Researcher: This site asks a binder to handle two kinds of chemistry at once: loops rich in acidic side chains, which need water or polar partners, and strands bearing aromatic rings, which favor burial. The target is a DUF2750 domain-containing protein from Bacillales, and the binder is a nanobody.

The target sequence is: MKFIKKFVNKYFSNDMDIFADRLGYCTWSEAKADTFHIFIQPPDLDWYITKLPDNSWAVWNEEGYSPFAFQIFPTWYEAIRTLRNVFEEGNIPEEYWGPEGYENGDDPFSKLPDKSKKIKF

The starting nanobody is: EVQLLESGGGEVQPGGSLRLSCAASGFDFSGYAMHWYRQAPGKQREWVSTINKNGRIDYAESVKGRFTISRDNAKNTLYLQMSSLRAEDTAVYYCARIKIGGEIELVWGQGTLVTVKP

The predicted pose of the binder on its target:
């Protein structure tokens, strides 16, 4: 009952570095650099794909509590197709779809993302 | 293990009101966004509304101003208050959450039928 409250306050400050460690990175800063935003599920749930150090790809979102759940795919194309299926099954308006790492006219389903092309505003 | 059970559907006249409930179990309900979807006969499932873990809310344009989503984290229960009901609101209503781990999937309840009489 009350035990969970005490421990939550103690552990929040480093939860993202623990999540990064589960992805195979030393720090969240390193994992974040290889993380691509894909779409928003309204009102504000962000979906991501992270390139892992072993060249696999992790799909995740911010539900639950850090360290977040994720699922690993061998290829970008499997990961992005899975997220497209989630997006379509959820009947989310197309304006919320916007994979990072691409130039205008690129097709995320036939081309790998490039972290140098992530939008920084 | 995740279980969602909708209730509160029924028949109603146009302009009427209904309140749907979704009892959730098998996960830490308070940490997850919860969704209502609906499916009319012969149509694709349609997103209706979402409430996130922080209480932020959004609605499909077709229901905005008529439907109110809410949650009671102490009771692990999601609600949808429907008002000013129209014939086009006739559908099976589902609560849902997204599950990650093993597979990525929308987890649905069995649904509850809402029928708005002509």
């Amino acid at each position: 009952m009350k035990f969970i409250k005490k421990f939550v306050n103690k552990y929040f400050s480093n939860d993202m570095d623990i999540f990064a460690d589960r992805l195979g990175y030393c720090t969240w800063s390193e994992a974040k650099a290889d993380t691509f935003h894909i779409f928003i599920q309204p009102p504000d749930l962000d979906w991501y794909i992270t390139k892992l150090p072993d060249n696999s790809w992790a799909v995740w979102n911010e539900e639950g509590y850090s360290p977040f759940a994720f699922q690993i795919f061998p290829t970008w194309y499997e990961a992005i197709r899975t997220l497209r299926n989630v997006f379509e099954e959820g009947n989310i308006p197309e304006e919320y779809w916007g994979p990072e790492g691409y130039e205008n006219g690129d097709d995320p389903f036939s081309k790998l993302p490039d972290k140098s092309k992530k939008i920084k505003f | 293990e995740v279980q969602l059970l909708e209730s509160g559907g029924g028949e109603v006249q146009p302009g009427g009101s209904l309140r749907l409930s979704c009892a959730a179990s098998g996960f830490d309900f308070s940490g997850y966004a919860m969704h209502w979807y609906r499916q009319a006969p012969g149509k694709q499932r349609e997103w209706v509304s979402t409430i996130n873990k922080n209480g932020r809310i959004d609605y499909a344009e077709s229901v905005k101003g008529r439907f109110t989503i809410s949650r009671d984290n102490a009771k692990n229960t999601l609600y949808l208050q429907m008002s000013s009901l129209r014939a086009e609101d006739t559908a099976v209503y589902y609560c849902a959450r997204i599950k990650i781990g093993g597979e990525i999937e929308l987890v649905w309840g069995q649904g509850t039928l809402v029928t708005v009489k002509p």

Modeller: Every structure and binding outcome here is computed, not measured. Each step edits the nanobody and is compared with the current lead, the best design so far. Numbering is sequential along each chain, with no antibody scheme.

Researcher: I'm tempted to drop glycine 31 to tryptophan with tyrosine 32 to arginine from the panel. Would I miss a better binder?

Modeller: No, drop it; predicted binding declines. In the starting CDR1 loop, Gly31 forms a backbone-to-backbone hydrogen bond with target Gly64, and Tyr32 rests against target Glu63 and Gly64. The edited nanobody cannot be placed reliably, and this step cannot separate the two edits. The start remains the current lead.

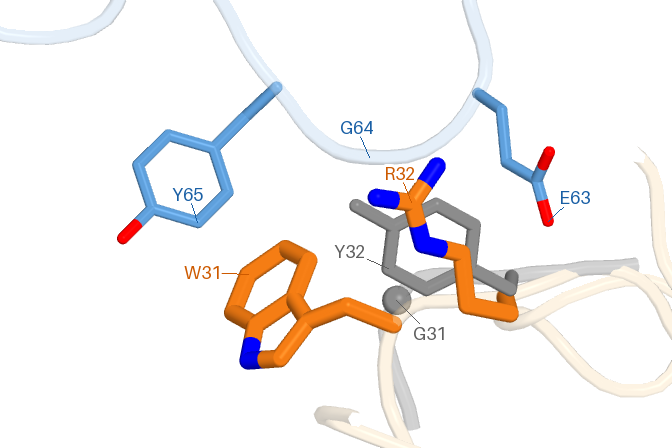
Glycine 31 to tryptophan and tyrosine 32 to arginine, with old side chains gray, new ones orange, and target Glu63, Gly64 and Tyr65 blue. In every panel, a dashed line is a polar contact in that particular model; some don't hold up in repeat predictions, and the text doesn't count them.

Researcher: Asparagine 52 to serine would impair recognition of the target. True?

Modeller: Not true; recognition is predicted to improve. Both side chains hydrogen-bond from CDR2 to target Asp44. The shorter serine may fit that bond more comfortably, though the contacts alone don't explain the gain. Ser52 joins the current lead.

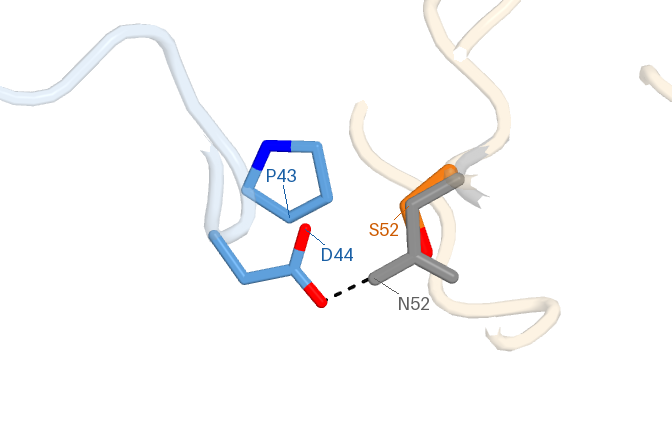
Asparagine 52 to serine, beside target Pro43 and Asp44.

Researcher: Rate glycine 102 to alanine as positive, negative or null for affinity.

Modeller: Null, most likely, by the prediction. This CDR3 residue hydrogen-bonds to target Gln71 through its backbone, which alanine does too. The current lead keeps glycine.

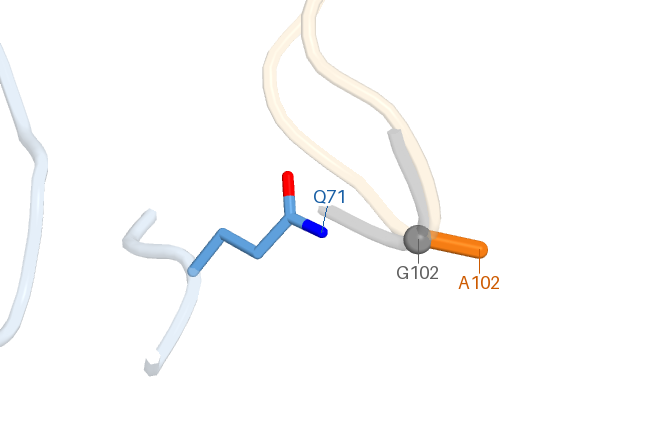
Glycine 102 to alanine, beside target Gln71.

Researcher: Would dropping glycine 102 to glutamine mean missing a better binder?

Modeller: No, it is predicted to bind about the same. The backbone bond to target Gln71 survives. Nearby, the nanobody's Ile104 loses its packing against target Phe73 and Thr82, at no evident cost. Glycine stays.

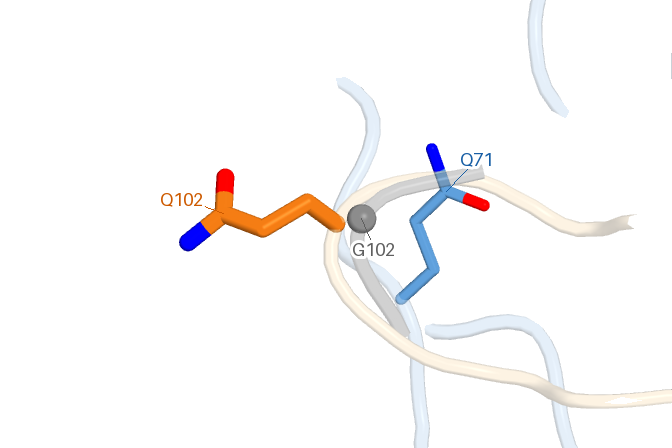
Glycine 102 to glutamine, beside target Gln71.

Researcher: Glycine 31 to serine with glycine 101 to valine would impair recognition. True?

Modeller: True, and the predicted loss is large. Gly31 has its backbone bond to target Gly64, while Gly101 in CDR3 only grazes target Phe70 and Gln71. With both replaced, no dependable binding arrangement emerges. Glycine allows backbone shapes that other residues resist, so one loop may need that freedom, but I can't say which. Neither edit is kept.

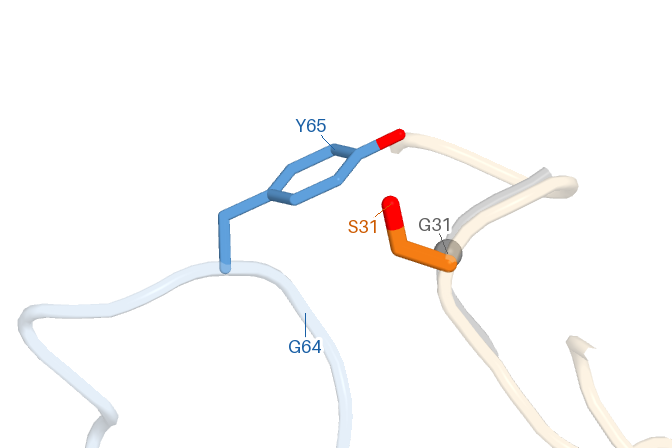
Glycine 31 to serine, beside target Gly64 and Tyr65.

Researcher: How would you rate aspartate 28 to leucine with isoleucine 98 to leucine?

Modeller: Most likely null for computed affinity. In CDR1, Leu28 lies against target Tyr65, which aspartate hardly reaches. In CDR3, either residue at 98 contacts target Trp47. Elsewhere, the nanobody's Asn54 gains a hydrogen bond to target Asp44, while its Ile104 loses contact with target Phe73 and Thr82. Gains and losses may cancel, and the current lead stands.

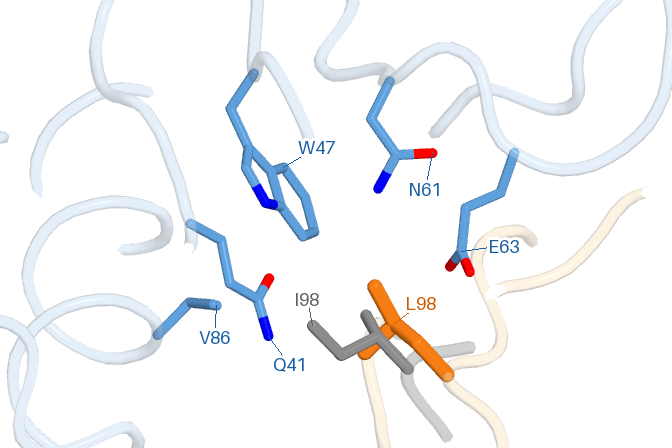
Isoleucine 98 to leucine, among target Gln41, Trp47 and Val86.

Researcher: I'm tempted to drop tyrosine 32 to arginine on its own. Would I miss anything?

Modeller: No, drop it; predicted binding falls sharply. The tyrosine ring lies against target Glu63 and Gly64, and with arginine the complex has no trustworthy placement. A positive charge might look attractive beside glutamate, but I infer that this loop needs the ring's broad, rigid surface. This edit could also account for the first step's decline.

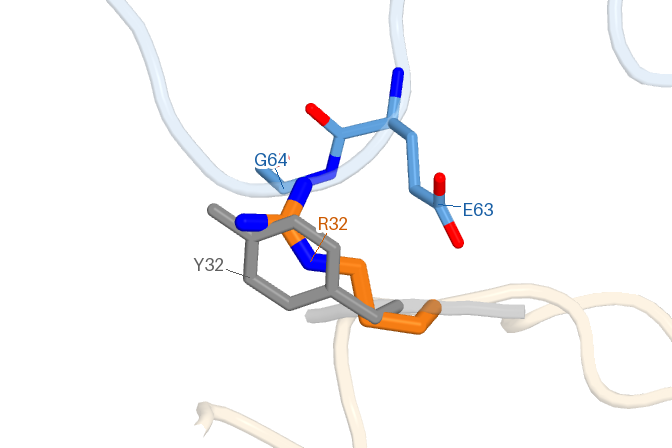
Tyrosine 32 to arginine, beside target Glu63 and Gly64.

Researcher: Leucine 106 to tryptophan would impair recognition. True?

Modeller: Not true; modelled recognition improves greatly. Leucine at this CDR3 position only brushes target Glu89. Tryptophan spreads over Val86, Glu89 and Gly90 on a target helix and hydrogen-bonds to the backbone of Val86. Its large ring system and NH donor seem to suit a surface offering both packing and a carbonyl.

Other nanobody residues gain hydrogen bonds too: His35 to target Gln41, and the framework's Tyr37 and Trp108 to the target's Gly90 backbone and Glu89, respectively. Trp106 joins the current lead.

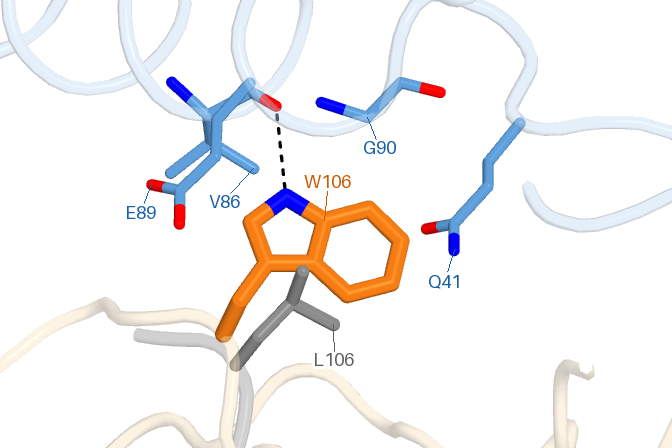
Leucine 106 to tryptophan, with target Gln41, Val86, Glu89 and Gly90.

Researcher: Positive, negative or null for glycine 31 to alanine with alanine 33 to serine?

Modeller: Null is the expectation for affinity. Ala31 preserves the backbone bond to target Gly64 and adds packing there and on target Tyr65. Ser33, also in CDR1, retains a backbone bond to target Glu63 and adds a side-chain bond. The extra contacts bring no clear benefit, so the pair is not carried forward.

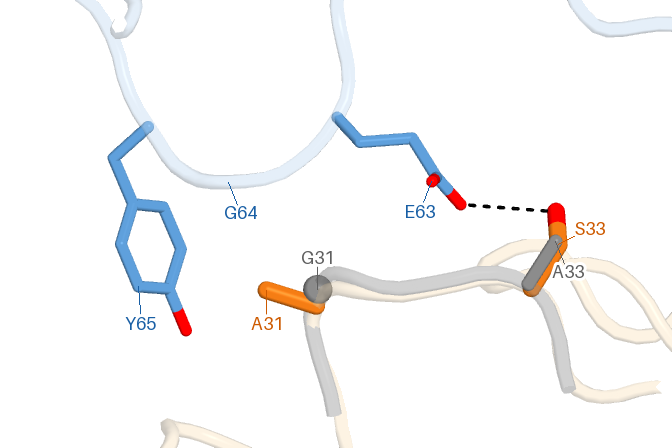
Glycine 31 to alanine and alanine 33 to serine, beside target Glu63, Gly64 and Tyr65.

Researcher: If I drop glycine 31 to alanine with arginine 56 to asparagine, do I lose a better binder?

Modeller: No, predicted binding is about the same. Ala31 again adds packing against target Gly64 and Tyr65. In CDR2, Arg56 leans on target Asp44 and forms a salt bridge with it, whereas asparagine offers a neutral hydrogen bond. The charge seems dispensable, at least alongside Ala31. The current lead is unchanged.

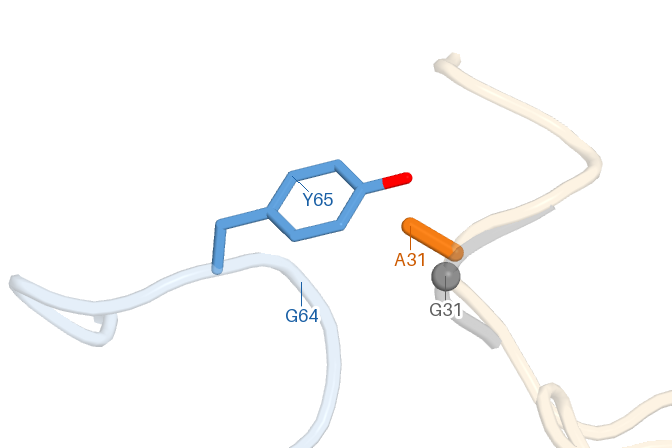
Glycine 31 to alanine, beside target Gly64 and Tyr65.

Researcher: Glycine 102 to leucine would impair recognition. True?

Modeller: Not true; predicted recognition stays steady. The bond to target Gln71 persists, as with alanine and glutamine, suggesting that this position works through its backbone and gains little from a side chain. Glycine remains.

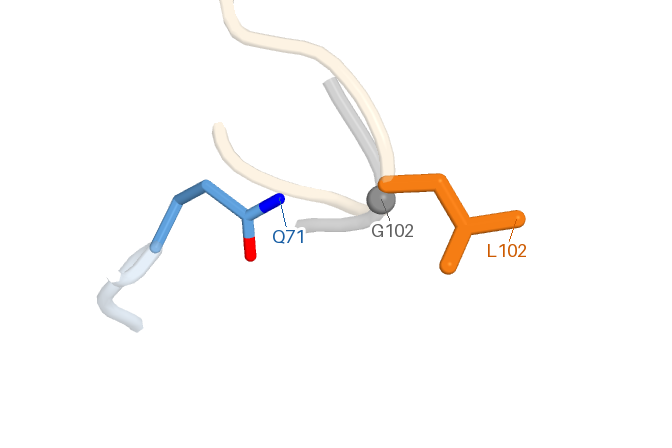
Glycine 102 to leucine, beside target Gln71.

Researcher: Rate tryptophan 106 to histidine for affinity.

Modeller: Negative, most likely, as modelled. Histidine still touches target Val86 and Glu89 and hydrogen-bonds to the latter, but it loses the contact with target Gly90 and the bond to Val86's backbone. The smaller ring probably covers too little of the helix. Tryptophan stays.

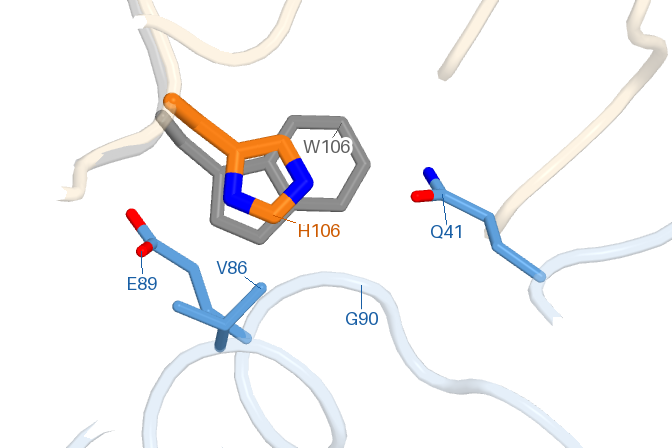
Tryptophan 106 to histidine, with target Gln41, Val86, Glu89 and Gly90.

Researcher: Would leaving out isoleucine 100 to serine cost me a better binder?

Modeller: No, it is expected to bind about equally. In CDR3, Ile100 nestles against target Trp47, Trp60, Ala69 and Phe70, a patch that serine merely skims. The nanobody's Ile104 gains a backbone bond to target Gln71 and loses contact with target Phe73. The contacts don't readily explain why shedding so much packing costs so little. The current lead keeps isoleucine.

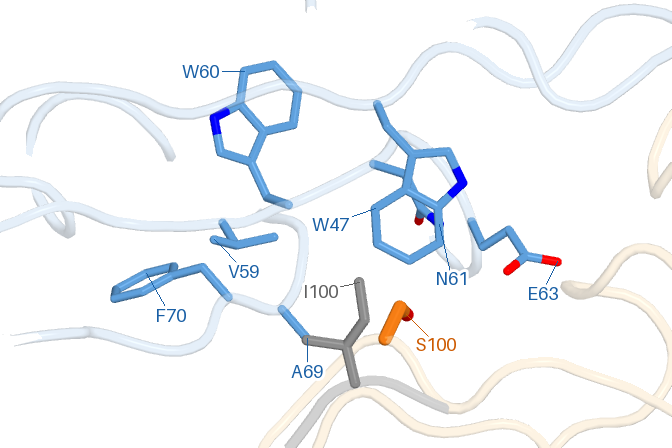
Isoleucine 100 to serine, among target Trp47, Trp60, Ala69 and Phe70.

Researcher: Tryptophan 106 to methionine would impair recognition. True?

Modeller: True, the prediction is weaker recognition. Methionine finds no lasting contact with the target. The nanobody's His35 also loses its bond and packing with target Gln41, and its Tyr37 loses the bond to target Gly90. A flexible hydrophobic chain apparently cannot replace the broad ring and its donor, so Trp106 is retained.

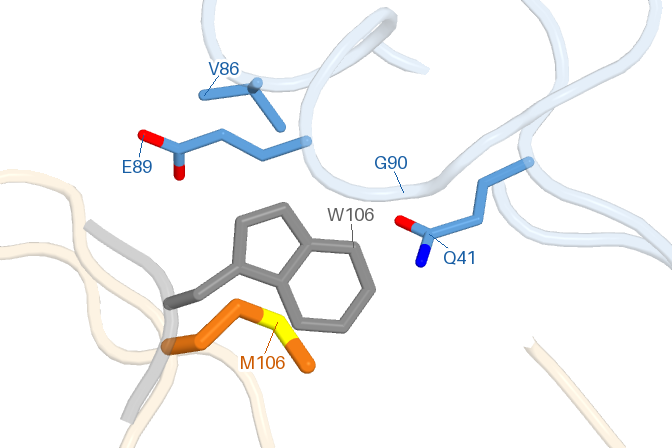
Tryptophan 106 to methionine, with target Gln41, Val86, Glu89 and Gly90.

Researcher: What is your rating for lysine 53 to histidine with isoleucine 98 to methionine?

Modeller: Null for predicted affinity, most likely. In CDR2, Lys53 hydrogen-bonds to the backbones of target Glu62 and Gly64, whereas histidine scarcely meets Glu62. Met98 keeps the contact with target Trp47 and also reaches target Val86. The edits may offset each other or both matter little. Neither is kept.

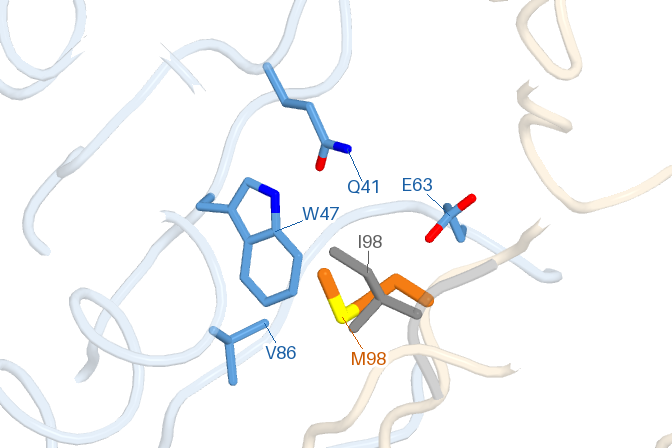
Isoleucine 98 to methionine, among target Gln41, Trp47, Glu63 and Val86.

Researcher: I'm tempted to drop lysine 53 to asparagine. Would I miss a better binder?

Modeller: No, computed binding is about level. Asparagine gives up lysine's hydrogen bonds and only lightly touches target Glu62, Glu63 and Gly64. Those bonds may be worth little more than bonds to water. Lysine stays.

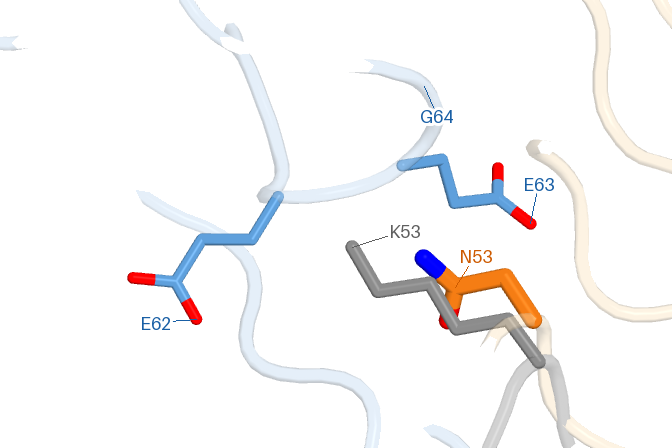
Lysine 53 to asparagine, beside target Glu62, Glu63 and Gly64.

Researcher: Alanine 33 to serine with glutamate 103 to glycine would impair recognition. True?

Modeller: Not true; recognition is predicted to improve. Ser33 again adds a side-chain hydrogen bond to target Glu63. In CDR3, Glu103 hardly contacts target Gln71, whereas Gly103 bonds to it through the backbone, and neighboring Ile104 gains packing against target Val86. Glycine may let the loop settle closer, and it removes a negative charge near an acidic target. Still, neither edit appears alone, so the credit belongs to the pair. Both join the current lead.

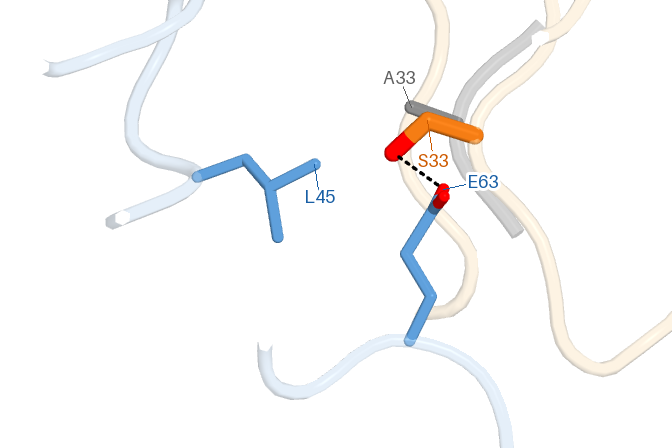
Alanine 33 to serine, beside target Leu45 and Glu63.

Researcher: Which design ranks best overall?

Modeller: The one carrying Ser33, Ser52, Gly103 and Trp106. It is predicted to bind far better than the start, with a confidently modelled interface.

Its sequence is: EVQLLESGGGEVQPGGSLRLSCAASGFDFSGYSMHWYRQAPGKQREWVSTISKNGRIDYAESVKGRFTISRDNAKNTLYLQMSSLRAEDTAVYYCARIKIGGGIEWVWGQGTLVTVKP

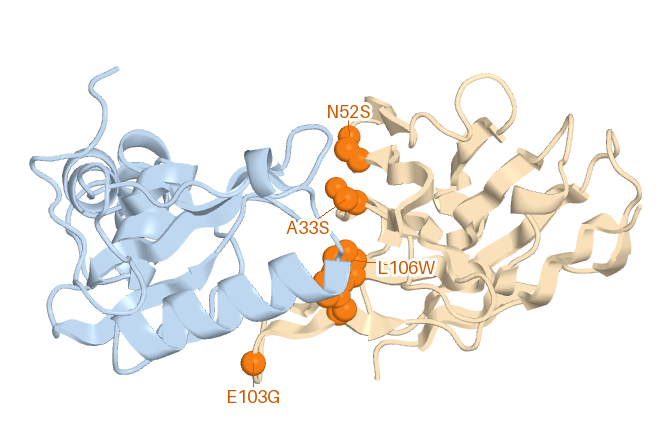
The whole final complex, with the target pale blue, the nanobody pale orange and side chains that differ from the start as orange spheres.

Researcher: So what does this target want from a binder?

Modeller: The predictions favor two aromatic anchors: Tyr32 against the target's Glu63 and Gly64, and Trp106 across its helix, supported by bonds from the nanobody's His35, Tyr37 and Trp108. Hydrophobic residues at nanobody positions 98, 100 and 104 cover the patch around target Trp47, although 100 tolerates serine. By the acidic loops, small hydroxyl side chains are favored: serine at 52, and serine at 33 when paired with glycine at 103. Nanobody positions 53 and 102 accept the substitutions tried without gain.

In the nanobody, the predictions argue against arginine at 32, against leucine, histidine or methionine in place of Trp106, and against combining serine at 31 with valine at 101.